# Editing a nanobody against a ribbon-helix-helix protein

The target is a ribbon-helix-helix domain-containing protein from Rhodospirillales, and the sequence here may be just one domain of it. The site takes in parts of its helices, the turn joining them and the strands near the N-terminus. The binder is a 122-residue nanobody, numbered sequentially along its chain.

Target: MTTKRSIRIGGRSTSVALEPEFWRVLDGMAASAGKTLAALVREQAANTPDNLASRLRVAALEGGRHGLHA

Starting nanobody: QVQLQESGGGLVQAGGSLRLSCAAAGRTSSIYVVGWFRQAPGKEREFVGTMLWSGGSTYYADSVKGRFIISRDNAKNTVYLQMNSLKPEDTAVYYCAAVIPGTDDSSDWQYWGQGTQVTVSS

Every structure and binding outcome here is a computer prediction, and none is a measurement.

At the start, the nanobody's Y32, F47, T50, L52 and Y59 cover the target from D27 to G34, a stretch rich in small residues. CDR3 reaches the target's R8, G34, T36 and R42. Each round makes an edit to the parent, meaning the best design so far.

## Round 1: S57R

Once S57R is made, the nanobody is predicted to grip the target far more tightly than the parent does. Serine at this CDR2 position has no lasting contact, whereas arginine hydrogen-bonds to the backbone of the target's R24. The advantage is probably reach: the long side chain can deliver a donor to a helix that serine falls short of. S57R is carried forward.

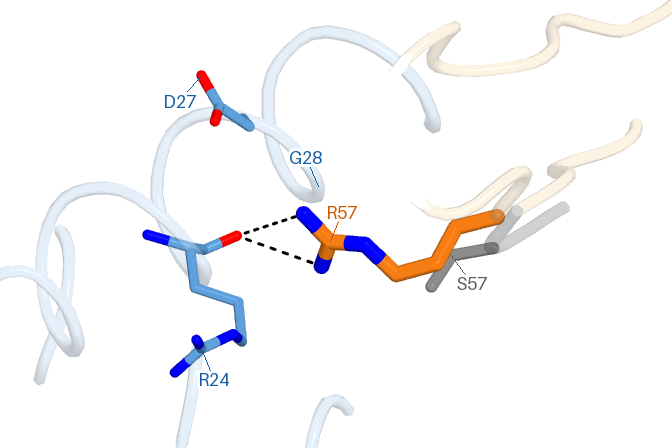
S57R beside the target's R24, D27 and G28, with the old side chain gray, the new one orange and target residues blue. Throughout, dashed lines are the polar contacts of just the one model drawn; the discussion ignores those that don't recur across predictions.

## Round 2: S107T

The computed verdict on S107T is beneficial. In CDR3, serine touches the target's A39 and hydrogen-bonds to R42. Threonine keeps both interactions, adds contact with I9, A38 and R42, and makes a backbone hydrogen bond to T36. Its extra methyl group seems to fill space without sacrificing the hydroxyl. This variant becomes the parent.

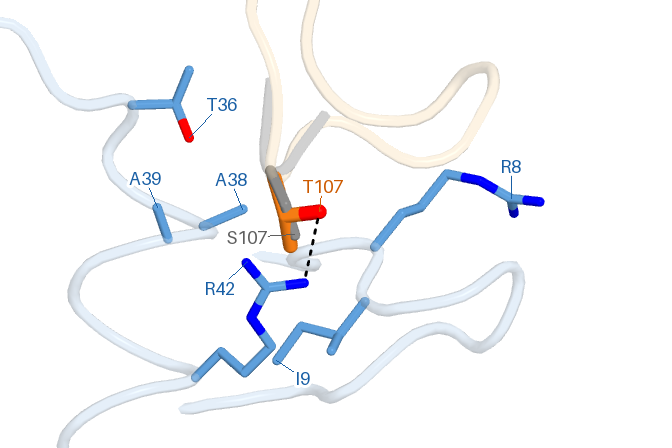
S107T among the target's I9, T36, A38, A39 and R42.

## Round 3: Y59D

With Y59D applied, predicted binding is sharply reduced. The CDR2 tyrosine lies across the target's G28, A31 and S32, and with aspartate the complex can no longer be modelled reliably. Such small residues leave a flat surface, which presumably suits a ring better than a short, charged group. Y59 stays.

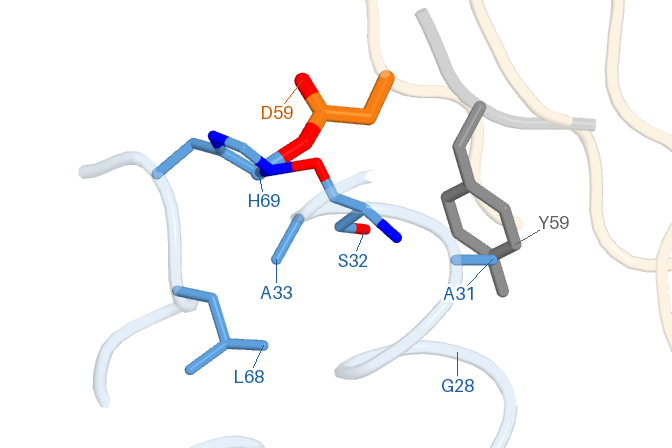
Y59D near the target's G28, A31 and S32.

## Round 4: L52Y

After L52Y, the predicted affinity is much lower. The CDR2 leucine rests against the target's D27 and A31, while the tyrosine variant has no dependable binding geometry. I suspect the ring is too bulky for a spot so close to the helix. The parent keeps its leucine.

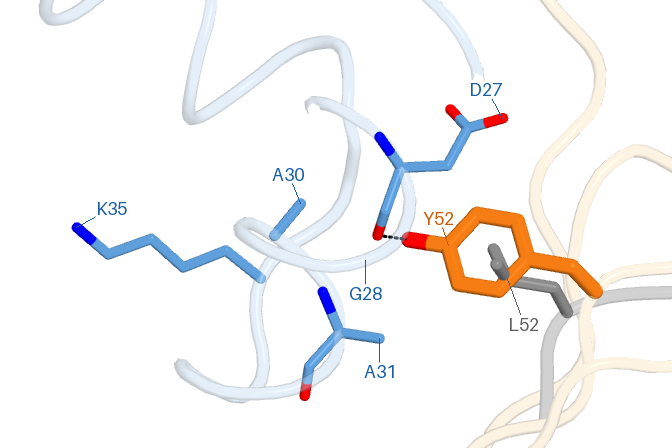
L52Y beside the target's D27, G28 and A31.

## Round 5: D105W

Once D105W is made, the modelled grip is tighter than the parent's. Aspartate at this CDR3 position touches the target's G10 and hydrogen-bonds to its backbone. Tryptophan instead lies against R5, I7 and L37, and its main chain pairs with that of S6.

The neighbours adjust. The binder's S106 gains contact with R8 and trades its backbone bond to T36 for one to R42, while Y32 loses L37 and T107 loses A39. Covering nonpolar surface between strand and helix likely outweighs those losses, and D105W is kept.

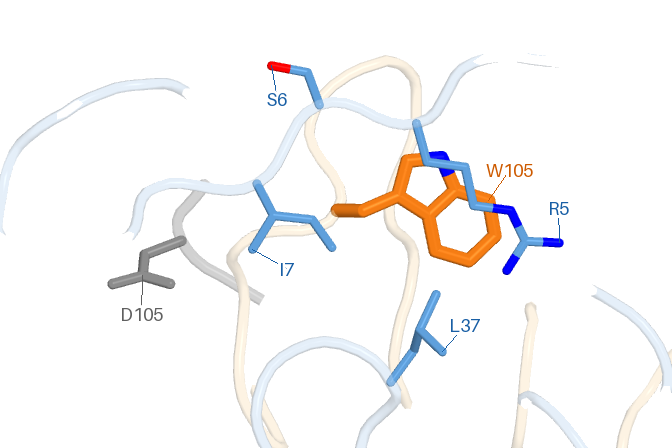
D105W with the target's R5, S6, I7 and L37, the old binder laid onto the new pose.

## Round 6: D104Q

D104Q comes out as beneficial in the prediction. This CDR3 aspartate only grazes the target's S6, whereas the longer, neutral glutamine hydrogen-bonds to S13. The binder's W105 gains a main-chain bond with R8, and T107 engages T36 and A38. S106 lets go of R8, and R57 no longer sits close to the like charge of the target's R24. The gain may owe as much to this resettling as to glutamine's own bond. D104Q joins the parent.

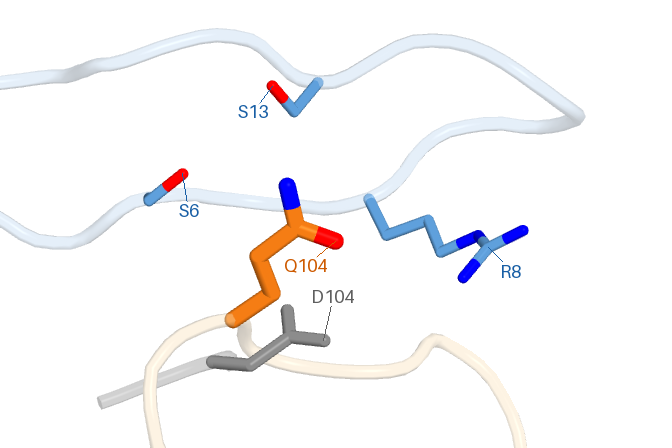
D104Q beside the target's S6, R8 and S13.

## Round 7: Y32R

With Y32R applied, binding is expected to be greatly reduced. The CDR1 tyrosine leans on the target's D27 and hydrogen-bonds to it. Arginine might seem a natural partner for that aspartate, but the variant yields no trustworthy complex. Losing the ring, or bringing positive charge near the target's R5, could be responsible. The edit is dropped.

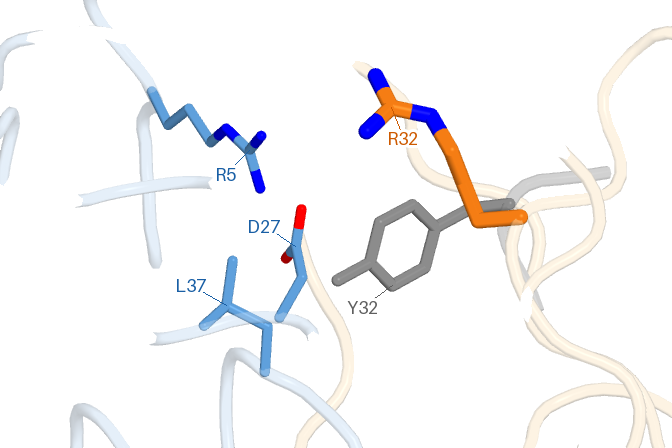
Y32R with the target's R5, D27 and L37.

## Round 8: Y32H

After Y32H, the computed affinity is about the same. Histidine reproduces both the contact and the hydrogen bond with the target's D27, and the binder's V99 comes up against T36. Taken with arginine, this suggests that the position suits a ring bearing a hydrogen-bonding group. With no clear gain, Y32 remains.

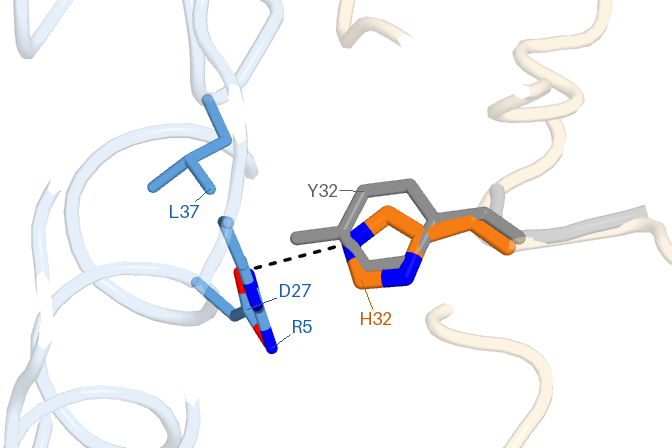
Y32H with the target's R5, D27 and L37.

## Round 9: T107R

Once T107R is made, the nanobody is predicted to hold the target more loosely. Threonine nestles against the target's A38, A39 and R42 and hydrogen-bonds to T36 and R42, but arginine merely brushes T36 and A38. The binder's S106 picks up bonds to R8 and R42, while W105 loses its main-chain bond with R8 and R57 again approaches R24. A long cation is probably a poor fit beside R42. T107 stays.

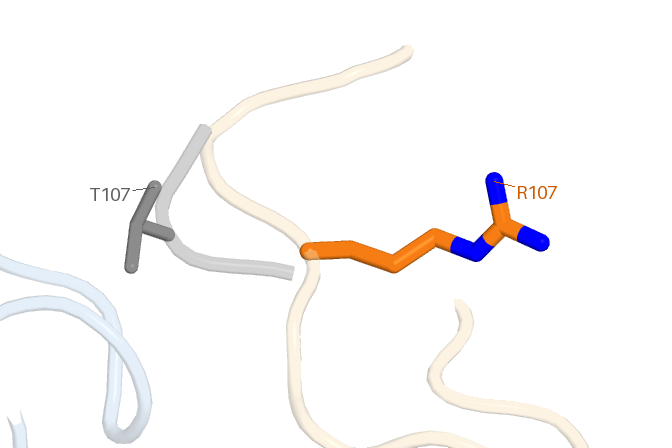
T107R, the old binder laid onto the new pose, with no target residue near enough to draw.

## Round 10: T107G

The predicted verdict on T107G is strongly detrimental. Glycine preserves the backbone bond to the target's T36 but gives up the contacts with A38, A39 and R42, including the hydrogen bond to R42. The main chain alone appears insufficient, and glycine's flexibility may add to the cost by loosening the loop. The parent is unchanged.

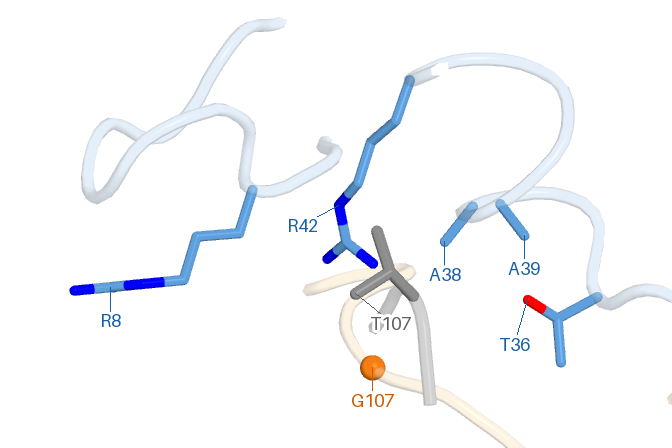
T107G among the target's T36, A38, A39 and R42.

## Round 11: L52K

With L52K applied, modelled binding falls steeply. Leucine's fit against the target's D27 and A31 gives way to a complex that cannot be placed with any certainty. Lysine could in principle pair with D27, but covering A31 with a compact nonpolar group seems to matter more. L52 is retained.

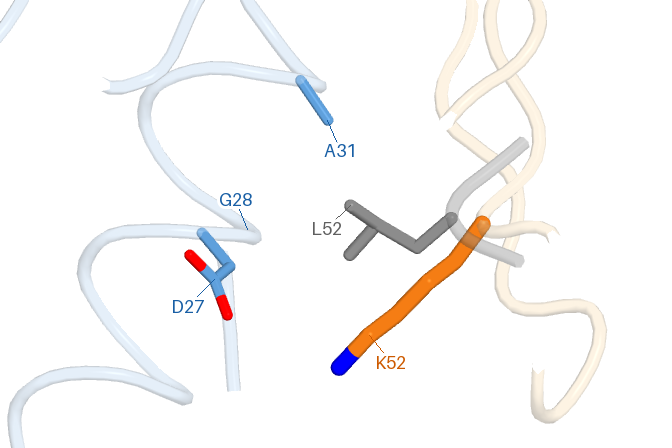
L52K near the target's D27, G28 and A31, the variant laid onto the parent's pose.

## Round 12: Y59R

After Y59R, the expected affinity is far lower. The ring over the target's G28, A31 and S32 is gone, and no reliable binding mode emerges. Since aspartate fares similarly, the sign of the charge is unlikely to be the issue. The edit is set aside.

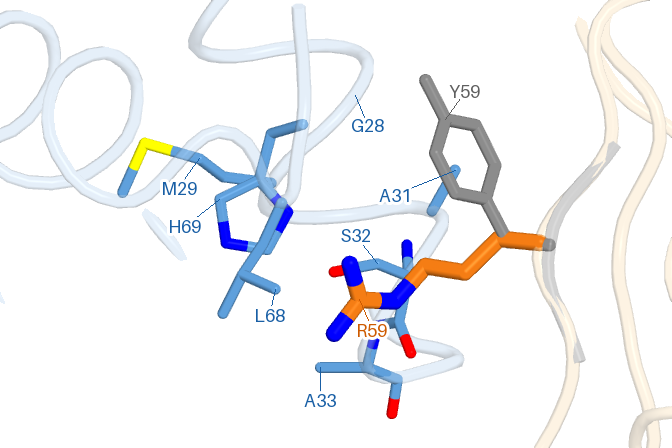
Y59R near the target's G28, A31 and S32, the variant laid onto the parent's pose.

## Round 13: W109L

Once W109L is made, the predicted grip is much looser. This CDR3 tryptophan covers the target's G34, K35 and T36 and hydrogen-bonds to the backbone of G34. Leucine makes no persistent contact, and the nanobody adopts a different pose. It lacks both the broad indole face and the NH donor, so either or both may be what anchors this turn. W109 stays.

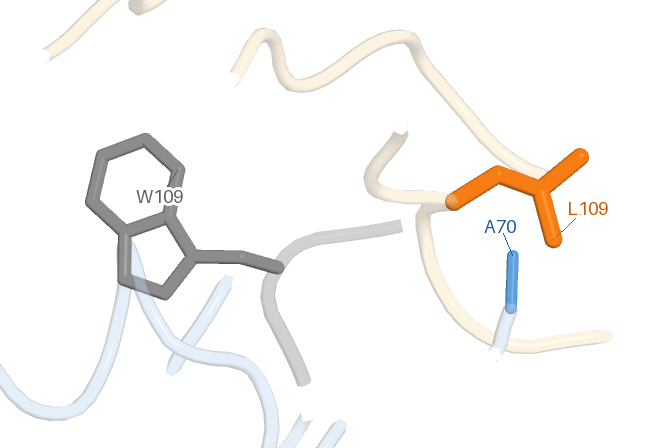
W109L with the target's A70, the old binder laid onto the new pose.

## Round 14: W105D

The computed verdict on W105D is detrimental. Restoring aspartate removes the contacts with the target's R5, I7 and L37 and the main-chain pairing with S6 and R8. What remains is a glancing touch on R8 and G10, although the binder's V99 gains contact with T36. This agrees with round 5 and suggests that tryptophan still contributes with Q104 beside it. W105 is kept.

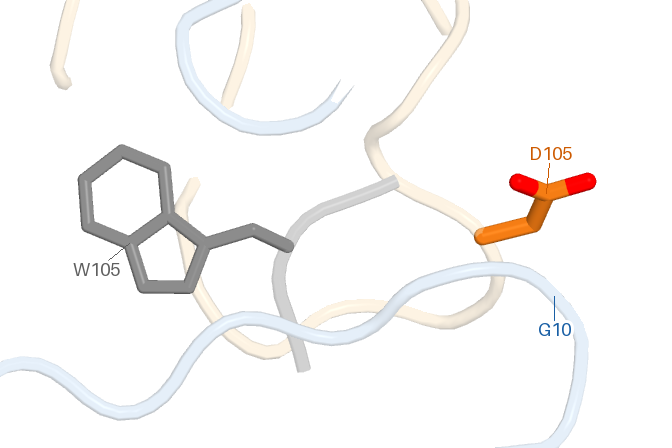
W105D near the target's G10, the old binder laid onto the new pose.

## Round 15: L52D

With L52D applied, predicted binding is severely reduced. Aspartate holds neither of leucine's contacts with the target's D27 and A31, and it may be repelled by D27. With tyrosine and lysine also faring badly, the likeliest common reason is a need for a medium-sized nonpolar side chain. The parent stands.

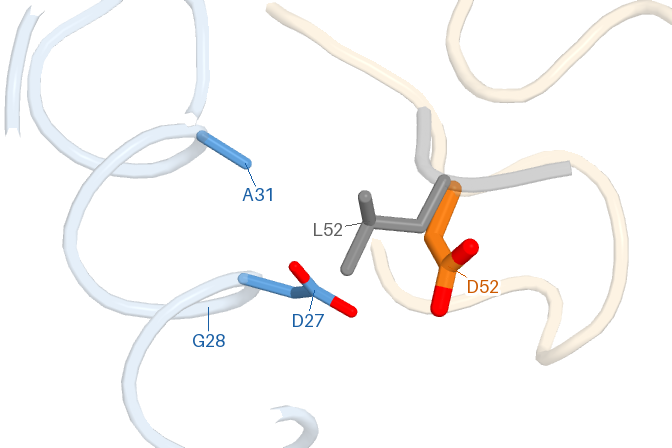
L52D beside the target's D27, G28 and A31.

## Round 16: Y59K

After Y59K, the modelled affinity is much lower. Tyrosine's coverage of the target's G28, A31 and S32 is again replaced by an uncertain complex. Lysine's flexible hydrocarbon stem apparently cannot stand in for a ring, and its charge has no obvious partner on this patch. The edit is discarded.

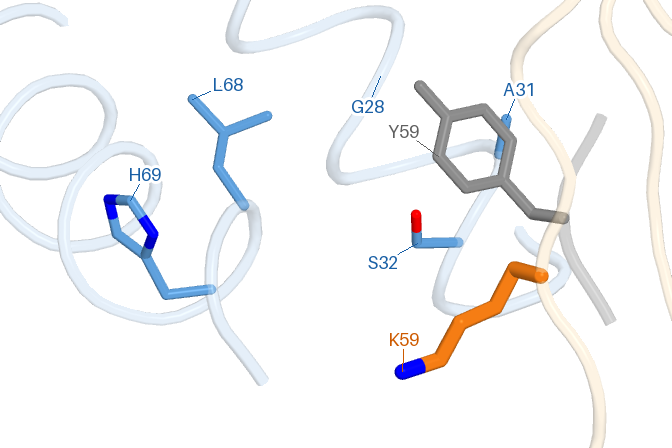
Y59K near the target's G28, A31 and S32.

## Round 17: Y59F

Once Y59F is made, the nanobody is predicted to grip about as tightly as the parent. Phenylalanine covers the same G28, A31 and S32 on the target, while the binder's R57 moves against R24, bringing like charges close. The hydroxyl thus looks dispensable, and loss of the ring plausibly explains the charged variants. The parent keeps tyrosine.

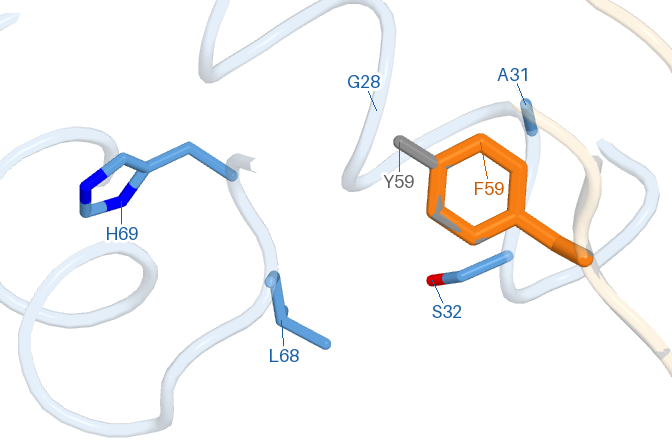
Y59F over the target's G28, A31 and S32.

## Round 18: V99T

V99T is computed to be strongly detrimental. The CDR3 valine only skims the target's T36, and threonine makes fuller contact with it. Elsewhere, the binder's Y32 gains a hydrogen bond to R5 and Y59 touches L68, but R57 loses its bond to R24 and W105 its main-chain pairing with S6 and R8. The local contact does not explain the drop; perhaps valine supports the shape of the loop. V99 stays.

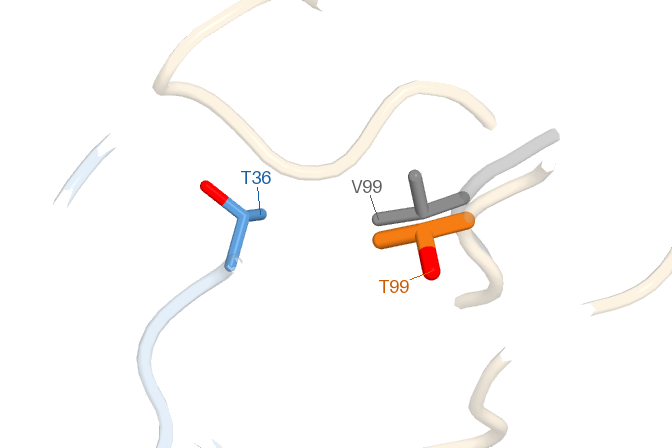
V99T beside the target's T36.

## The overall best design

The best design is the one from round 6, S57R/D104Q/D105W/S107T. Its interface is modelled with confidence, and it is predicted to bind far better than the starting nanobody.

Final nanobody: QVQLQESGGGLVQAGGSLRLSCAAAGRTSSIYVVGWFRQAPGKEREFVGTMLWSGGRTYYADSVKGRFIISRDNAKNTVYLQMNSLKPEDTAVYYCAAVIPGTQWSTDWQYWGQGTQVTVSS

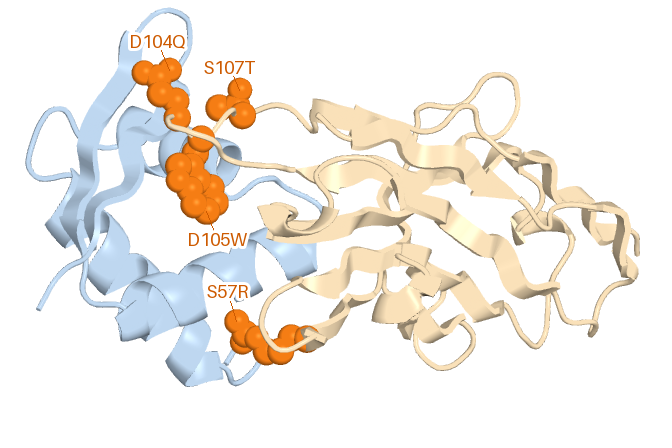
The whole final complex, with the target pale blue, the binder pale orange and the side chains that differ from the start as orange spheres.

## What this target wants

Along the target's R24 to S32 helix, the predictions favor close coverage of small residues. That means leucine at binder position 52 and an aromatic ring, tyrosine or phenylalanine, at 59. Tyrosine or histidine at 32 serves the target's D27, and arginine at 57 reaches the backbone of R24. The binder's F47 and T50 also contact this region but are untested.

In CDR3, the predictions favor tryptophan at 109 over the target's G34 to T36 turn, and another at 105 against R5, I7 and L37, with its main chain paired to the strand. Glutamine at 104 reaches the target's S13, and threonine at 107 offers a compact, hydrogen-bonding fit beside R42.

They disfavor charge at 52 or 59, tyrosine at 52, arginine at 32 or 107, and stripping side-chain contact from 105, 107 or 109. Even a similarly shaped polar replacement for V99 is predicted to be costly. Although the site contains charged residues, the models mostly reward matching its shape and hydrogen-bonding to its backbone.